Mutating a minibinder against an SRPBCC domain-containing protein

The target is an SRPBCC domain-containing protein from the Bacteroidota/Chlorobiota group.

Target sequence: MMNKQQQIQTSEQPMETPMETTHYHTVQVQRTVSGAVEDVWQAWADPIKIAHWFTEEAEQDLRVGGRYRNSDGDEGEYLEVQPPNRLKFTWEQPDYAPGSIVTVELSAGEQEKTTVVEVLHQQVHCDDADDLQTGWQWALDSLQRYMITGLGIRFEEWMMMQSQ

Starting binder, the first baseline: MSRRQRRRRAEEIALAAQALRFEAELDANPGTPREEEIADRVERFVDRLGSVALRKLRAALRRRVERARAR

Modelled complex:
């Protein structure tokens, strides 16, 4: 069992009770997918490819300070773009984890032509954390299907697979 | 998993199953008055979802309705 250490801002968040620090979490999801790191990077870097596994339509200006948006209503700003390993961006969805930040790390897997994808979604209110974890689990399973076949998994199809 | 969590998961799975049925009905009836009838039922279903937690499902179905009505 890991000892949980949290960084506490001391200026505007008094250390009265653990409840204030327990309202916000980091959601972590990780999966090994098929493909070399550079190929998996392109699945995140190319809005045409994103539209096959994550959303239906995507636009992005992939540079620090550039913005992204998609047909699900997700949007934000890129904070770090370090090909082929690291992407960091804001999550500016007012109804779903508003004010949160996503970091995607890509590293070579243990087997040839595999990649470990790690998503850290920080500053997530506890009300959104379970749903966000489920959403990222779907997203990385969809990415794996895309890397193998060229097509992702629709969310509703994936949900039915979870019942088996 | 708590009893509340199990009930919520079962409900989400049932909603996903209904979404798949609607998608299949729309796919089977392109460009007909039947398609518009199905799209109306899908829209009412989407309105009942109400939950931010099912946003991917809602977005997927809304897009299908939009495409159906654009025909």
């Amino acid at each position: 069992m890991m000892n949980k250490q949290q960084q506490i801002q001391t200026s505007e968040q008094p250390m009265e009770t653990p409840m204030e620090t327990t309202h916000y979490h980091t959601v972590q999801v990780q999966r090994t997918v098929s493909g070399a790191v550079e190929d998996v990077w392109q699945a995140w870097a190319d809005p045409i490819k994103i539209a096959h596994w994550f959303t239906e339509e995507a636009e992005q200006d992939l540079r620090v300070g550039g913005r992204y948006r998609n047909s699900d209503g997700d949007e934000g700003e890129y904070l770090e773009v370090q090909p082929p390993n690291r992407l960091k961006f804001t999550w500016e969805q007012p109804d779903y984890a508003p004010g949160s930040i996503v970091t995607v790390e890509l590293s070579a897997g243990e087997q040839e032509k595999t990649t470990v994808v790690e998503v850290l979604h920080q500053q997530v209110h506890c009300d959104d954390a379970d749903d966000l974890q489920t959403g990222w689990q779907w997203a990385l399973d969809s990415l794996q299907r895309y890397m193998i076949t060229g097509l992702g998994i629709r969310f509703e199809e994936w949900m039915m697979m979870q019942s088996q | 998993m708590s009893r509340r969590q199990r009930r919520r998961r079962a409900e989400e799975i049932a909603l996903a199953a209904q979404a798949l049925r609607f998608e299949a009905e729309l796919d089977a009836n392109p460009g007909t008055p039947r398609e518009e009838e199905i799209a109306d039922r899908v829209e009412r279903f989407v309105d009942r979802l109400g939950s931010v937690a099912l946003r991917k499902l809602r977005a997927a179905l809304r897009r299908r309705v939009e495409r159906a009505r654009a025909r």

All structures and binding effects here are computed rather than measured, and they may be mistaken.

The first design carries E12L, in binder helix 1, where the glutamate lies near the like-charged target D131. Upon mutation, the complex is predicted to form much more readily, and this becomes the baseline. Leucine packs against target M159, while binder R4 and S51 gain links to target D130 and D131. Trading repulsion for hydrophobic contact probably explains the gain.

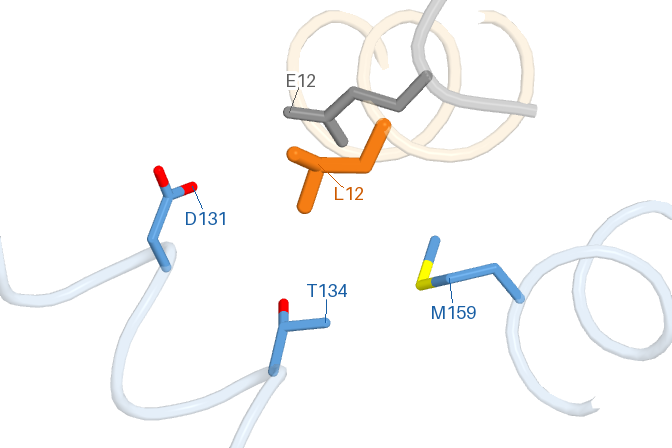
E12L near target D131, T134 and M159, with the old side chain gray, the new one orange and target residues blue. Only one of the repeated predictions is pictured each time, with dashes for its possible hydrogen bonds; some don't hold up in repeat predictions, and the text doesn't count them.

Next comes R8N+A60E+R63Q. Binder R8 forms a salt bridge with target D131; in helix 3, A60 grazes target R154 and E156, and R63 pairs with target E56. The predicted outcome is a steep decline. Both bridges vanish, and the new glutamate sits near target E56 and E156. All three mutations plausibly suit this acidic surface poorly.

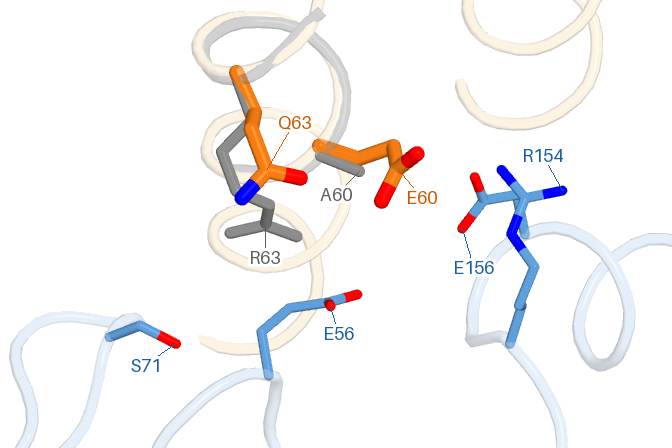
A60E and R63Q with target E56, S71, R154 and E156.

In E23Q+V52I, the helix 1 glutamate pairs with target R154 but lies near target E156, and the helix 3 valine touches target Y96, D131 and L132. With both mutations in place, the binder is predicted to underperform the baseline. Glutamine hydrogen-bonds to R154 and E156, while isoleucine retains only Y96. Lost packing or the lost salt bridge could be responsible.

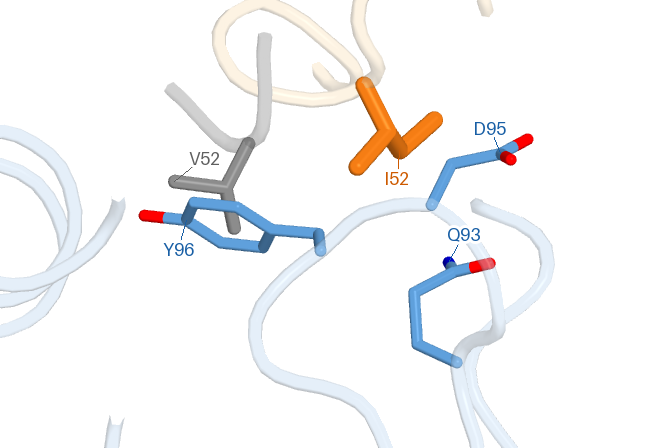
V52I near target Q93, D95 and Y96, with the old binder laid onto the new pose.

I13L+E23K+R63K replaces the binder's R154 and E56 salt-bridge partners, along with a helix 1 isoleucine resting on target M159, M160, Q162 and S163. The modelled complex forms far less readily. Leucine loses Q162, K23 pairs with target E156 but faces the positive R154, and K63 switches to target E57. Disturbed charge pairing may be the cost.

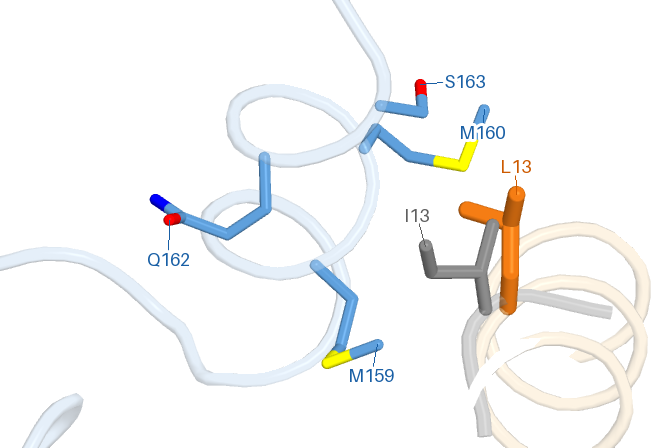
I13L with target M159, M160, Q162 and S163.

The binder now receives L12E+G50P, altering the leucine on target M159 and a loop glycine that brushes target Y96. Predicted binding falls sharply. Glutamate again crowds target D131, and the links from binder R4 and S51 disappear. Reversing the earlier gain may suffice as an explanation, though proline could also constrain the loop.

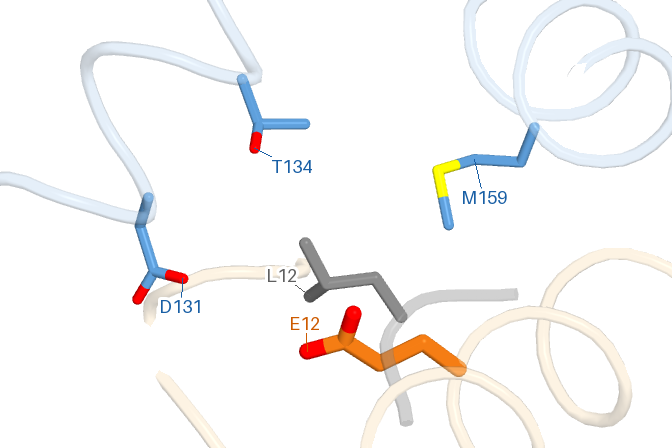
L12E with target D131, T134 and M159.

R4Y+K56M alters a helix 1 arginine paired with target D130 and a helix 3 lysine that bridges to target D72, hydrogen-bonds to the target F54 backbone and packs against target W138 and F155. This binder falls far behind the baseline in the prediction. Tyrosine rests on D130 and methionine keeps the aromatic contacts, but the polar bonds are gone, suggesting that packing cannot replace them.

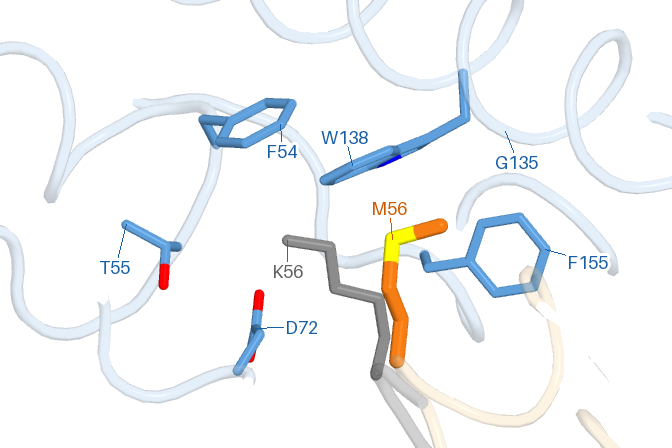
K56M with target F54, T55, D72, G135, W138 and F155.

R58L removes a helix 3 arginine that hydrogen-bonds to target Y96. Upon this mutation, the complex is expected to form less readily. Leucine touches target E156 instead, and binder R55 loses target D74 and Y96. The arginine may help seat this stretch of helix.

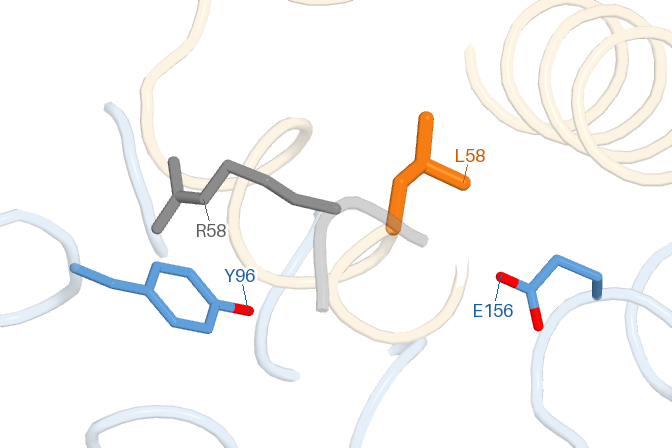
R58L with target Y96 and E156.

In A16K+L49V+K56M, the binder's helix 1 alanine lies against target E156 and M159, its loop leucine skims target Y96, and K56 holds target D72 and F54. The computed outcome is a large decline. No reliable pose emerges, so contacts cannot explain it. Lysine may be too large at position 16, and K56M again removes a charged tip.

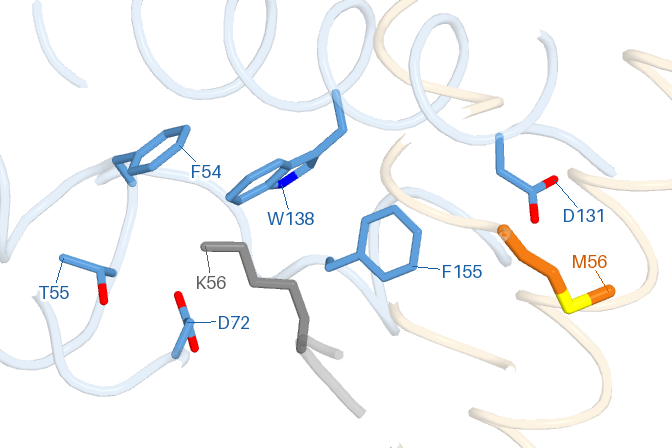
K56M near target F54, D72, W138 and F155, with the variant laid onto the earlier design's pose.

Q5E+R9V+L12M changes helix 1, where Q5 grazes target D130 and Q133, R9 touches target Q162, and L12 meets target M159. With these in place, the binder is predicted to trail the baseline. Methionine packs on target T134 and M159, but valine makes little contact and E5 approaches D130. That repulsion may contribute, as binder R4 also loses its bridge to D130.

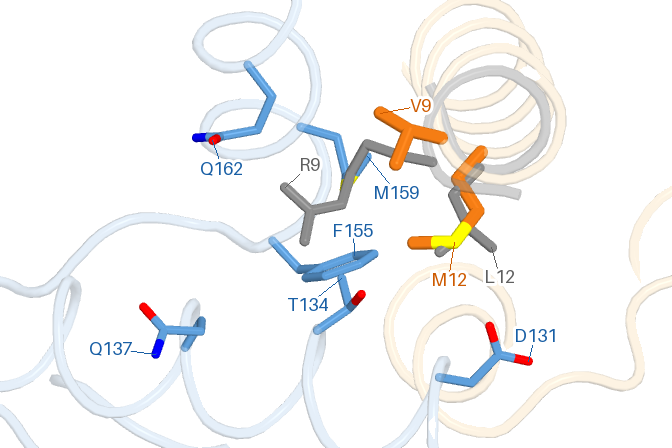
L12M and R9V with target D131, T134, M159 and Q162.

R8K+L49D replaces the binder arginine paired with target D131 and the loop leucine skimming target Y96. The predicted complex forms much less readily. Lysine preserves the bridge, aspartate finds no lasting partner, and binder I13 and S51 lose contacts. An acidic residue may unsettle the loop, but the two effects cannot be separated.

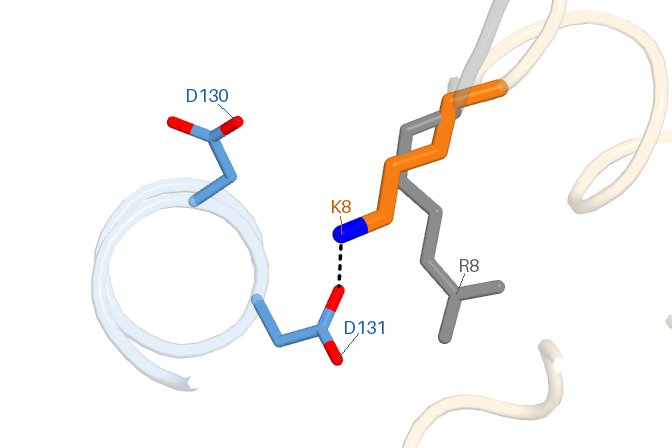
R8K with target D130 and D131.

Helix 1 next receives I13Y+L20T. The isoleucine covers target M159, M160, Q162 and S163, and the leucine touches target E156 and M160. The predicted result is a decline. Tyrosine keeps only the methionines, threonine scarcely reaches E156, and binder A17 loses M160. Thinner hydrophobic packing is the likely reason.

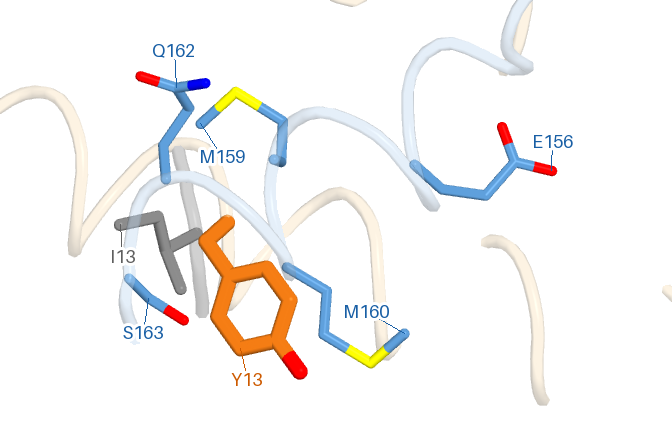
I13Y with target E156, M159, M160, Q162 and S163.

A16L+S51Y enlarges the binder alanine against target E156 and M159 and the loop serine bonded to target D131. So altered, the binder greatly underperforms the baseline in the model. Its pose is too uncertain to show contacts. Both larger residues tried at position 16 accompany this uncertainty, hinting at limited room, although neither is tested alone.

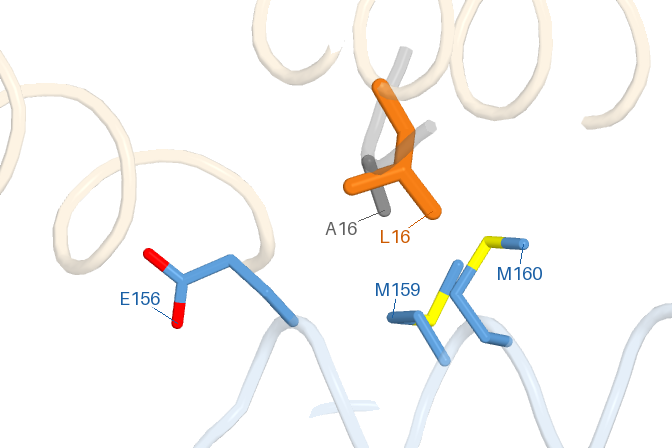
A16L with target E156, M159 and M160.

L12Q substitutes a polar residue for the binder leucine on target M159. Upon this mutation, the complex is predicted to form less readily. Glutamine hydrogen-bonds to target D131 but leaves M159. This suggests that leucine contributes through packing, beyond simply removing a negative charge.

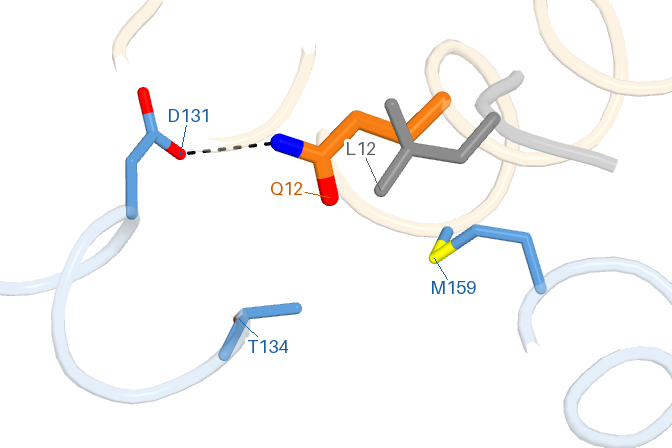
L12Q with target D131, T134 and M159.

In R21E+G50D+A60S, binder R21 in helix 1 has no lasting target contact, G50 brushes target Y96, and A60 grazes target R154 and E156. The computed outcome is an improvement, and this design becomes the baseline. Serine hydrogen-bonds to R154, while E21 stays clear of the target and D50 only skims Y96. The new bond may help, but no mutation can claim the credit alone.

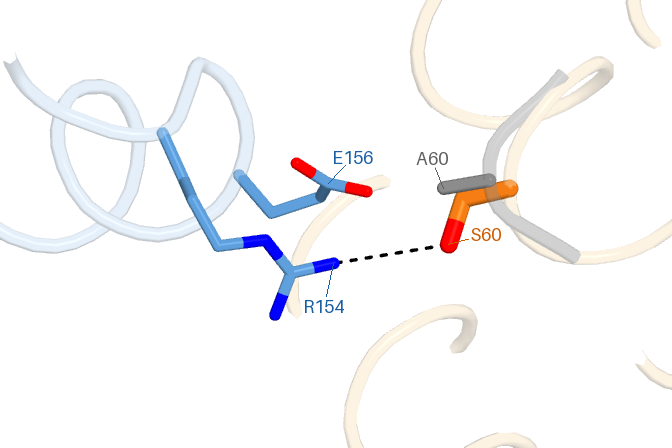
A60S with target R154 and E156.

Q18E+E23Q+R41E changes the binder glutamate paired with target R154, plus residues in helices 1 and 2 that lack steady target contacts. With these mutations, the binder is expected to underperform the baseline. Glutamine hydrogen-bonds to R154, and binder S60 loses its own bond there. The new glutamates stay off the interface, though their charge may be unwelcome near an acidic target.

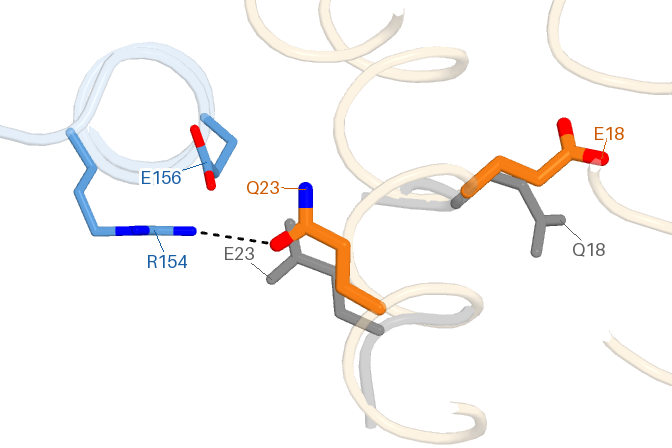
E23Q and Q18E, with target R154 and E156.

A53H+L57F enlarges two helix 3 residues: the alanine packs on target D131 and F155, the leucine on target F155 and E156. The modelled complex forms far less readily. Histidine adds contacts with target T134 and the D131 backbone, but phenylalanine hardly touches E156, the pose shifts, and binder R4 loses target D130. The extra bulk probably displaces the binder.

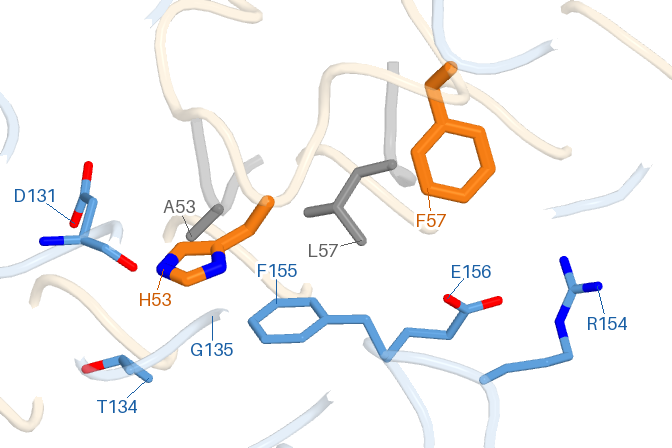
A53H and L57F with target D131, T134, R154, F155 and E156.

E23Q is now made alone, removing the binder's charge beside target R154 and E156. Predicted binding declines. Glutamine holds no steady contact, and binder L12, R55 and L57 lose packing on target M159, W91 and F155, respectively. Here, relieving the repulsion from E156 apparently does not repay the lost bridge to R154.

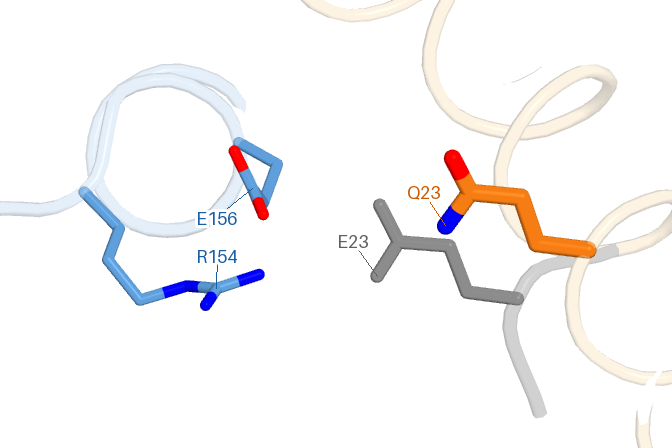
E23Q with target R154 and E156.

E23Q+E36R combines that mutation with one at a helix 2 glutamate lacking steady target contact. With both in place, the binder is predicted to outperform the baseline and replaces it. Glutamine hydrogen-bonds to target R154 and E156, while binder D50 and S60 bond to target Y96 and E56. Since E23Q alone falls short, E36R makes the difference in this pairing. R36 has no steady target contact either, so its effect may be indirect, perhaps through overall charge.

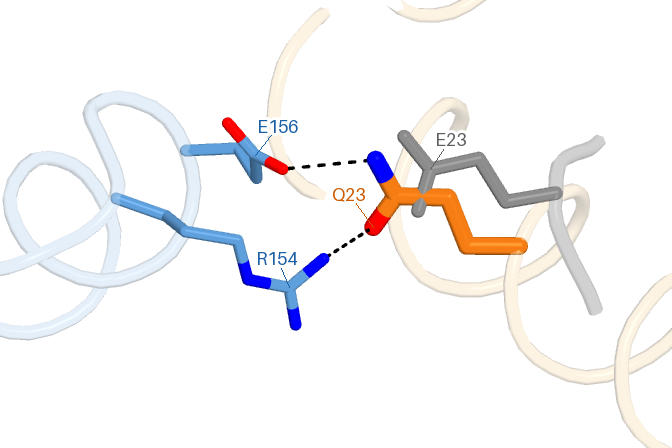
E23Q with target R154 and E156.

Q23L replaces the binder glutamine bonded to target R154 and E156. Upon this mutation, the complex is predicted to form much less readily. Leucine finds no partner, and binder L12, A16 and L20 lose packing on target M159, E156 and M160, respectively. A polar residue here probably helps hold helix 1 against the target.

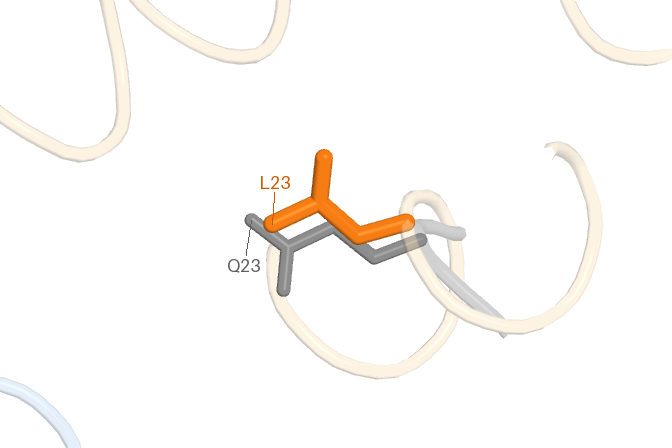
Q23L, with the old binder laid onto the new pose and no target residue close enough to draw.

The best design overall carries E12L+R21E+E23Q+E36R+G50D+A60S. It is predicted to bind far better than the starting binder, with a confidently modelled interface.

Final sequence: MSRRQRRRRAELIALAAQALEFQAELDANPGTPREREIADRVERFVDRLDSVALRKLRASLRRRVERARAR

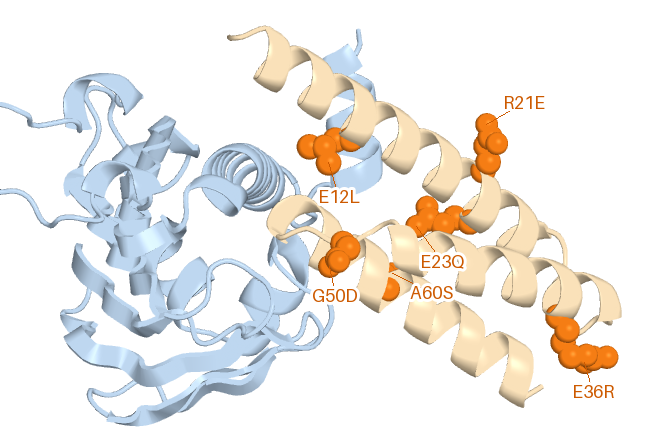
The whole final complex, with the target pale blue, the binder pale orange and side chains that differ from the start as orange spheres.

The predictions favor a binder that combines hydrophobic packing with well-placed positive charges. In helix 1, binder L12, I13, A16, A17 and L20 cover the target patch around M159 and M160, with leucine the best residue tried at position 12. Binder R4, R8, R55, K56 and R63 pair with target D130, D131, D74, D72 and E56, respectively, and K56 also reaches target F54 and W138. Binder V52 packs on target Y96 and L132, while D50, S51 and S60 supply hydrogen bonds. Position 23 favors a polar partner for target R154, with glutamine beating glutamate only alongside E36R.

The predictions disfavor glutamate or glutamine at binder position 12, and leucine at 23 or 58. On the weaker evidence of combined mutations, they also disfavor extra bulk at binder positions 16, 53 and 57, removing the charge at 56, and placing acidic side chains directly beside the target's own.